The starting design is a nanobody of 121 residues, modelled against a nuclear transport factor 2 family protein from Phyllobacteriaceae.

Target sequence: MTDSTRTAVDNWYAAIKAGDWAALRDATTTDIVVDYPAPDGALPWSGEWKGPDRLQAFFRTIGDHLSVDRVEVTDTFETDDAFITVLKGQWTVRSNGRKVNARAVNIFRIRDGLVARYQVHNDTAAFAKALD

Starting nanobody: EVQLVESGGGTVQPGGSLRLSCEVSGTIFGIIIWGWDRQAPGKQRELVATIFLTGNTKYADSVKGRFAISRDKDKNTVYLEMNNLKPEDTAVYYCDVARLGGDPGTFENSWGQGTQVTVSS

A model of the two together, with the target as the first chain:
């Protein structure tokens, strides 16, 4: 089970490294949920994004607004069906050049060797303020 | 930016062994995939070995059981131990890394200048 969880996460990152959206779809369940817990409208990428096409839209939406200056993976945690990364990072808002320094937590939930949920926790207030 | 310097290449007889090293420097935070590729004359570059943030390793079928990738986090160095070398392993070997990129959910790939491995028959 732990090996299946690690393999699912490895396939996800490998697909992103390759820039291969078809491979990324193949690494996820057809009912994948991408979730950025925040009130609707708080950020362009807030809320739940359902399905593999919406996964791509989620990443595209963030990339349209932010660039990553640096990110450090400070911790990783693993359960039988989850992989968790704790990040420390700096992002720049593309439209105005403002910078956000924040800690983030990304949670992968695995089902049947595939990513079924990708949950992103970051500093919504800081990003909302920087985007304003 | 990330800089990678490969070393440890050379000429060996079939059945011999080599250990490649790759020293990684610069903006090394955020690297989540470390690997080795190779390119033989007249052929396309191919993935040889990968080590992931999870600690898992992955190998091309042609090198499984003969090659081993590892990292030394304290030295920021990636190794490729190559055993039972064959003439078809002759290639320039490149160290590569992927780190979280400027766009969220994308990677920035970097690789070095390569080190020559020659297995003479």
């Amino acid at each position: 089970m732990t090996d299946s969880t690690r393999t699912a996460v490895d396939n996800w990152y490998a697909a992103i490294k390759a820039g291969d959206w078809a491979a990324l779809r193949d690494a996820t369940t057809t009912d994948i949920v991408v979730d950025y817990p925040a009130p609707d409208g708080a950020l362009p990428w807030s809320g739940e994004w359902k399905g593999p096409d919406r996964l791509q839209a989620f990443f595209r939406t963030i990339g349209d607004h932010l660039s990553v200056d640096r990110v450090e993976v400070t911790d990783t945690f693993e359960t039988d069906d989850a992989f968790i990364t704790v990040l420390k990072g700096q992002w720049t808002v593309r439209s105005n050049g403002r910078k956000v320094n924040a800690r983030a937590v990304n949670i992968f939930r695995i089902r049947d060797g595939l990513v079924a949920r990708y949950q992103v926790h970051n500093d919504t207030a800081a990003f909302a303020k920087a985007l304003d | 930016e990330v800089q990678l310097v490969e070393s440890g290449g050379g000429t060996v007889q079939p059945g011999g062994s080599l250990r490649l090293s790759c020293e990684v420097s610069g903006t090394i935070f955020g690297i989540i995939i470390w690997g080795w590729d190779r390119q033989a004359p007249g052929k396309q570059r191919e993935l040889v070995a990968t080590i992931f943030l999870t600690g898992n390793t992955k190998y091309a079928d042609s090198v499984k059981g003969r090659f081993a990738i590892s990292r030394d986090k304290d030295k920021n160095t990636v190794y490729l131990e190559m055993n039972n070398l064959k003439p078809e392993d002759t290639a320039v070997y490149y160290c590569d890394v992927a780190r979280l990129g400027g766009d969220p959910g994308t990677f920035e790939n970097s690789w070095g200048q390569g080190t020559q491995v020659t297995v003479s028959s």

Residues are numbered sequentially along each chain, not by an antibody scheme. All structures and binding changes here are computed predictions, not measurements.

The binder's three CDR loops lie across a target helix and the strands nearby. In CDR1, Ile32 and Ile33 rest on the target's Tyr13. In CDR2, Thr54 and Asn56 hydrogen-bond to the target's Asp10, while Leu53 leans on its Val73 and Thr76. CDR3 surrounds the target's Lys17 and reaches out to its Val68 and Arg94. Each mutant is made from, and compared with, the best design so far, called the reference.

## Mutant 1: D103M

The predicted outcome of D103M is a loss of binding. The binder's Asp103, in CDR3, forms a salt bridge with Arg94 in a target loop, and the mutant cannot be placed reliably on the target. Methionine's long, nonpolar side chain is probably a poor partner for arginine's charged tip.

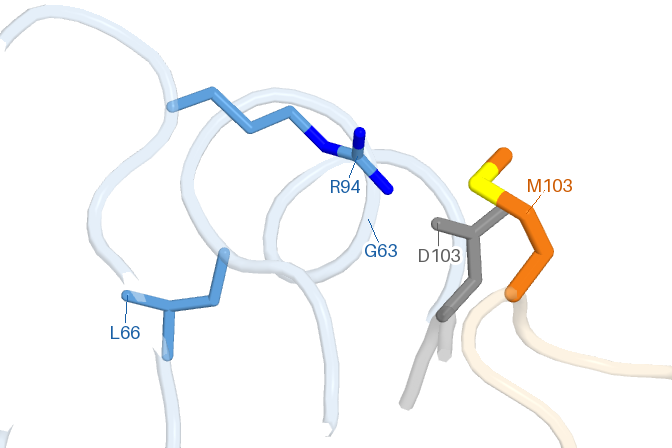
D103M near target Gly63, Leu66 and Arg94, with the old side chain gray, the new one orange and target residues blue. The close-ups each come from a single predicted structure, whose polar contacts are dashed; the text follows the consensus of the predictions, so the two can differ.

## Mutant 2: F29W+T54V+N56Y+G102E

In silico, F29W+T54V+N56Y+G102E should lower affinity. In the reference, Phe29 touches the target's Glu72, and Gly102 makes a backbone hydrogen bond with its Val68. Valine at 54 lacks threonine's hydroxyl and tyrosine at 56 is much bulkier than asparagine, so both bonds to target Asp10 may suffer. No dependable pose emerges, and no single mutation can be blamed.

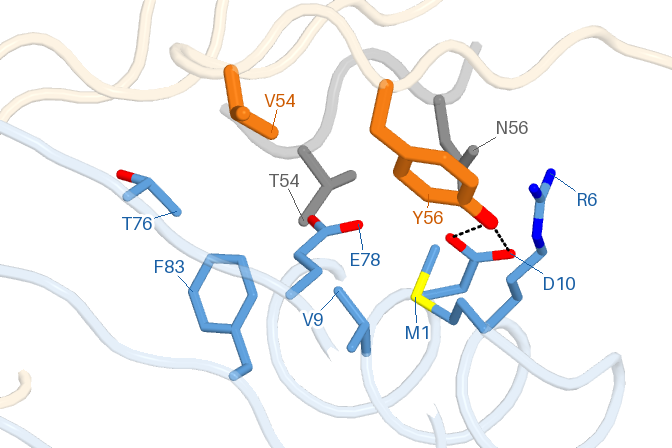
N56Y and T54V near target Arg6, Val9, Asp10 and Phe83.

## Mutant 3: N56Q

Against the reference, N56Q is predicted to bind worse. The binder's Asn56 lies against the target's Arg6 and bonds to its Asp10. Glutamine keeps the amide but adds a methylene, and the binding arrangement becomes uncertain. Reach seems to matter here as much as chemistry.

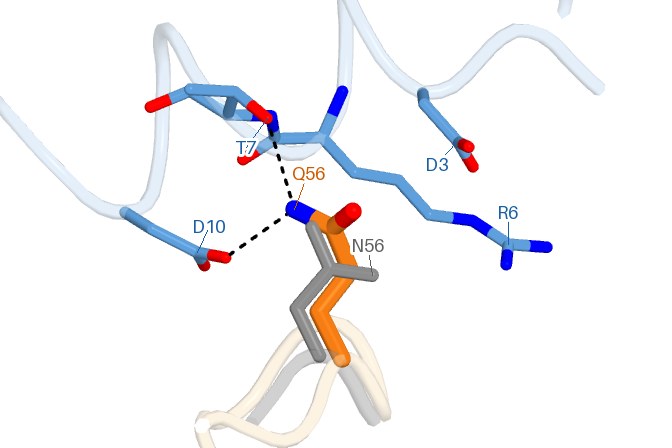
N56Q beside target Arg6, Thr7 and Asp10.

## Mutant 4: T54R+L100A+P104V+G105V

The T54R+L100A+P104V+G105V variant loses predicted affinity. Arginine may be too large for Thr54's place among the target's Arg6, Val9 and Phe83. In CDR3, alanine shortens the side chain touching target Val71, and the valines replace a proline and a glycine that may shape the loop. With no trustworthy pose, these possibilities cannot be separated.

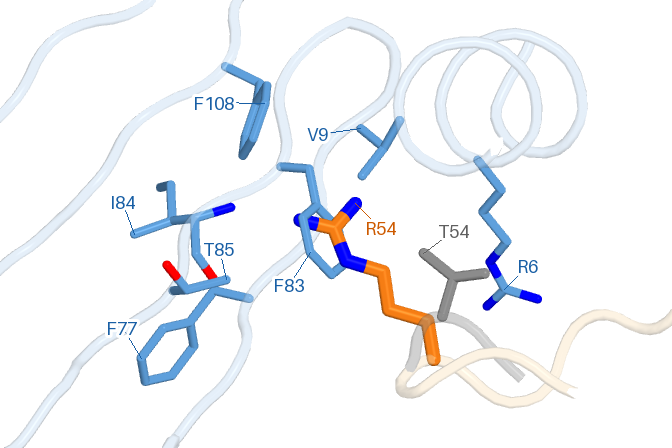
T54R laid onto the reference pose, near target Arg6, Val9 and Phe83.

## Mutant 5: F52K+T54R+G102F+G105A

The computed outcome of F52K+T54R+G102F+G105A is weaker binding. The binder's Phe52 and Thr54 both contact target Asp10, so positive charges there might look attractive, but they would also sit near target Arg6. The glycine mutations may restrict CDR3 as well. The model settles on no clear pose, leaving the cause open.

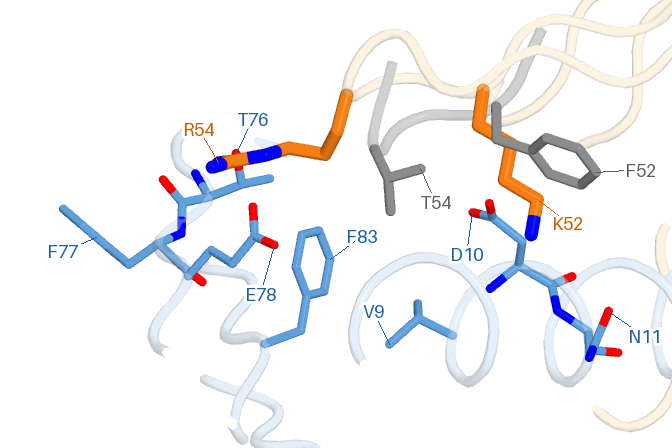
T54R and F52K laid onto the reference pose, near target Val9, Asp10 and Phe83.

## Mutant 6: D96Y

In silico, D96Y should reduce affinity. Asp96, at the base of the binder's CDR3, forms a salt bridge with the target's Lys17. Tyrosine removes the charge and adds bulk, and the complex is no longer modelled with confidence. This single mutation suggests that a small acid suits the position.

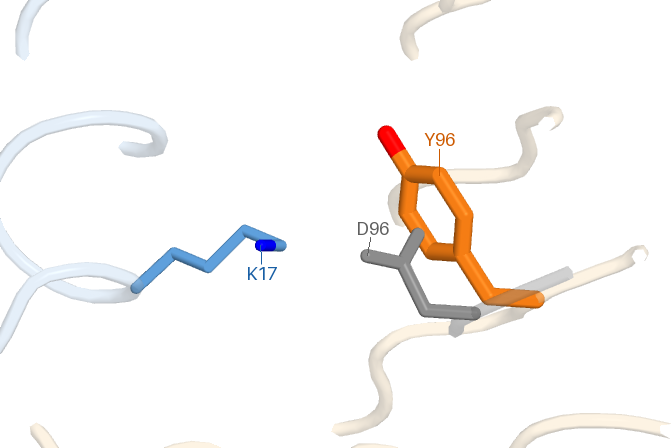
D96Y beside target Lys17.

## Mutant 7: F29Y+I33V+N56Y+N109R

F29Y+I33V+N56Y+N109R comes out worse than the reference in predicted binding. The binder's Asn109 bonds to the backbone of target Lys17, and arginine would bring like charges together. Valine also trims Ile33, which touches the target's Tyr13 and Lys17, and Asn56 is again replaced. These are only suspects, since the pose is unresolved.

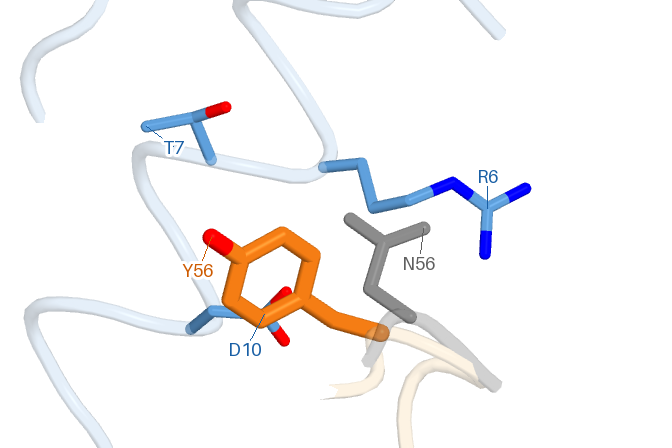
N56Y near target Arg6, Thr7 and Asp10.

## Mutant 8: G105L

The G105L variant keeps about the same predicted affinity. The binder's Gly105 only grazes the target's Ile16 and Phe59. Leucine rests on Phe59, as Pro104 now does too, but the salt bridge from Asp103 to target Arg94 disappears. Gain and loss may cancel, and the starting design remains the reference.

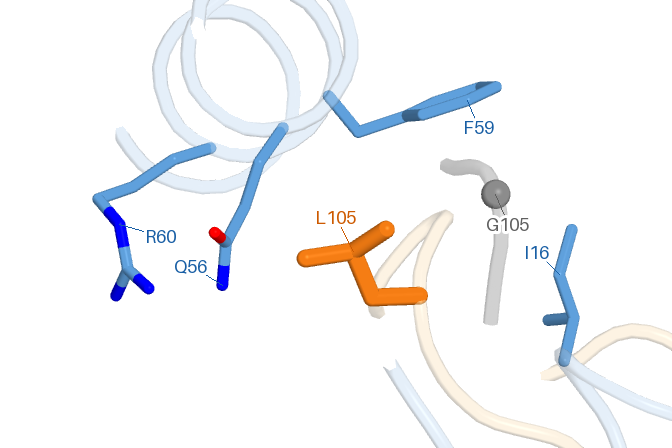
G105L near target Ile16 and Phe59.

## Mutant 9: F29S+L53F+D103S+N109E

The predicted outcome of F29S+L53F+D103S+N109E is a gain in binding. Where Leu53 touched the target's Val73 and Thr76, Phe53 spreads across Val9, Tyr13, Thr76, Phe83 and Thr85, a largely hydrophobic patch between helix and strands that suits a ring. Glu109 trades a backbone hydrogen bond for a salt bridge with target Lys17. Ser103 hydrogen-bonds to target Arg94 in place of the salt bridge, and Ser29 still touches target Glu72.

Nearby, Phe52 picks up target Ala14, while Thr54 gains a backbone hydrogen bond to target Arg6 and leaves Val9. The ring and the new charge pair are plausible contributors, but neither is tested alone. All four mutations enter the new reference.

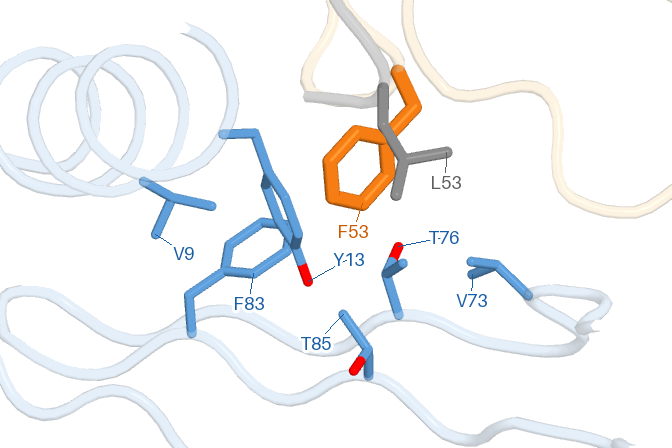
L53F among target Val9, Tyr13, Val73, Thr76, Phe83 and Thr85.

## Mutant 10: L100F

In silico, L100F should raise affinity greatly. Leu100 in CDR3 touches the target's Val71, whereas phenylalanine also reaches Tyr13 and Val73, bridging helix and strand. The broader nonpolar contact apparently outweighs the lost backbone hydrogen bonds from binder Gly30 to Val71 and from Thr54 to Arg6. Phe100 is carried forward.

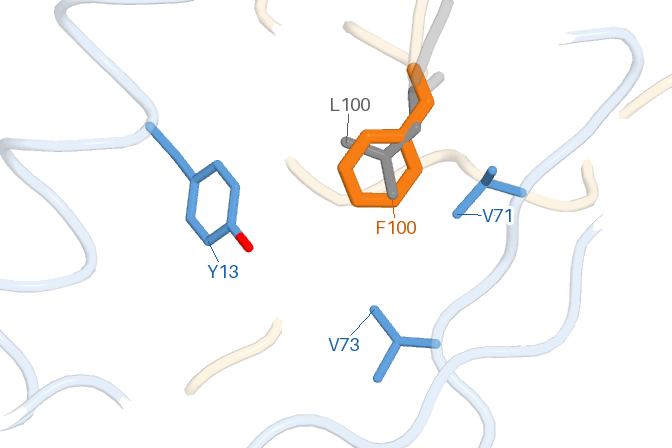
L100F against target Tyr13, Val71 and Val73.

## Mutant 11: G105F

G105F is roughly equivalent to the reference in predicted binding. Unlike glycine, the ring reaches the target's Gly19, Trp21 and Leu24. Binder Thr54 regains its bond to target Arg6, while Asn56 loses touch with that residue. As with leucine at 105, new contacts bring no clear benefit, so glycine stays.

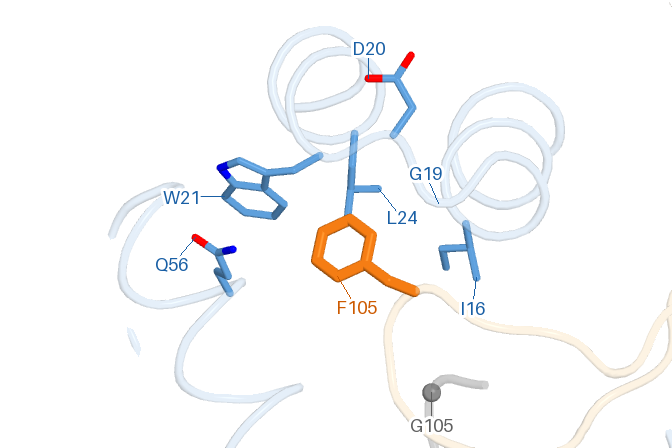
G105F near target Gly19, Trp21 and Leu24, with the old binder laid onto the new pose.

## Mutant 12: F100W

The F100W variant loses predicted affinity. Tryptophan keeps the target's Tyr13 and Val71 but gives up Val73. With leucine and tryptophan both behind phenylalanine, this site appears to reward shape over sheer size. Phe100 stays.

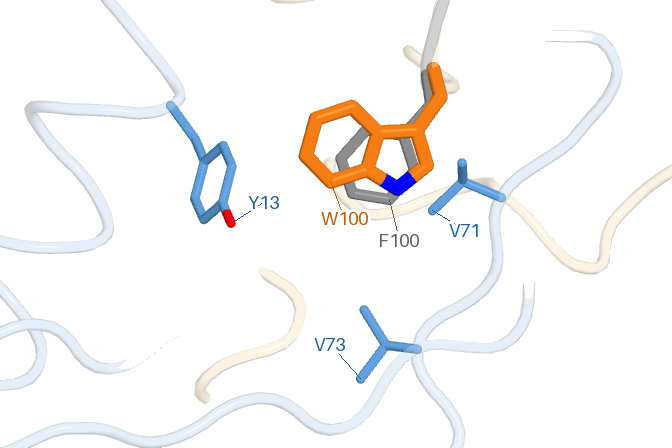
F100W beside target Tyr13, Val71 and Val73.

## Mutant 13: F107L

The computed outcome of F107L is a large gain in binding. Phe107 in CDR3 touches the target's Tyr13, Ile16 and Lys17, and leucine keeps only Ile16 and Lys17. Elsewhere, binder Ser29 gains a hydrogen bond to target Glu72, and Thr54 recovers its contacts with target Val9 and Arg6. The local contacts do not explain the gain, though the smaller side chain may let the whole binder seat better. This mutant becomes the reference.

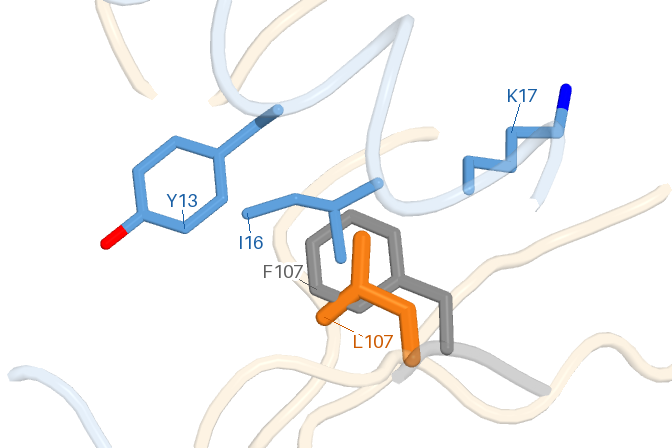
F107L beside target Tyr13, Ile16 and Lys17.

## Mutant 14: G30D+I32T+P104R+G105A

In silico, G30D+I32T+P104R+G105A should lower affinity sharply, and it yields no reliable pose. Aspartate at 30 would lie near the target's acidic Glu72, and threonine at 32 offers its Tyr13 less nonpolar surface. Arginine at 104 puts a charge where proline meets the target's hydrophobic Ile62, Leu66 and Val68. Any of these could contribute.

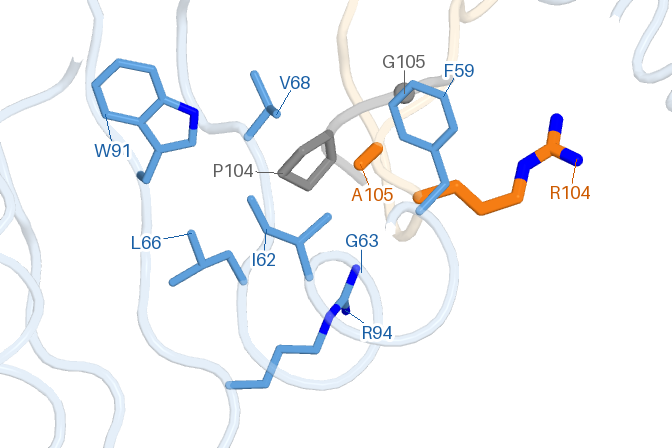
P104R and G105A laid onto the reference pose, near target Phe59, Ile62, Leu66 and Val68.

## Mutant 15: I32F

Compared with the reference, I32F is predicted to bind far worse. The new ring still touches target Tyr13, but the binder's Ile33 loses that contact. Binder Ser29 and Asn56 also stop packing against target Glu72 and Asp10, respectively. The extra bulk probably nudges the binder out of position, and Ile32 is kept.

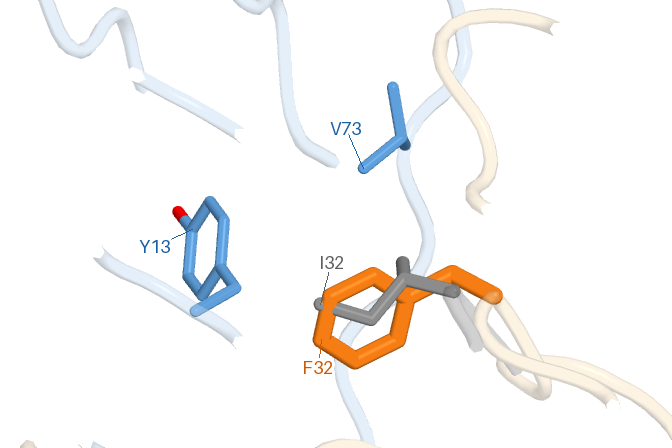
I32F near target Tyr13 and Val73.

## The resulting design

The best design is mutant 13, which carries F29S+L53F+D103S+N109E+L100F+F107L. Its interface is modelled with confidence, and its predicted binding is far better than the starting design's.

Final nanobody: EVQLVESGGGTVQPGGSLRLSCEVSGTISGIIIWGWDRQAPGKQRELVATIFFTGNTKYADSVKGRFAISRDKDKNTVYLEMNNLKPEDTAVYYCDVARFGGSPGTLEESWGQGTQVTVSS

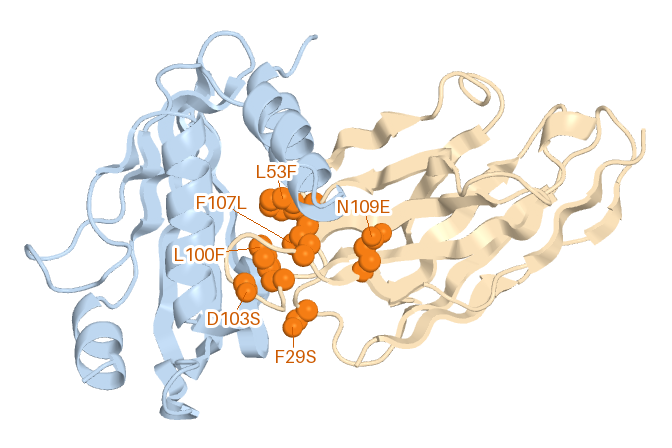
The final complex, with the target pale blue, the binder pale orange and side chains that differ from the start as orange spheres.

## What this target wants

The predictions favor well-fitted hydrophobic side chains around the target's Tyr13: phenylalanine at binder position 100, isoleucine at 32 and leucine at 107, which lies against Ile16 and Lys17. Phenylalanine at 53 also appears to fit, although it arrives with other mutations.

Around that core, they favor acids at binder positions 96 and 109 facing target Lys17, and the short polar Thr54 and Asn56 facing Asp10. Serines at 29 and 103 can bond to target Glu72 and Arg94, while Gly102 and Pro104 hold CDR3 against Val68.

They argue against aromatic rings at 32, 96 and 107, tryptophan at 100, glutamine at 56 and methionine at 103. Added bulk at 105 is tolerated but brings no predicted gain.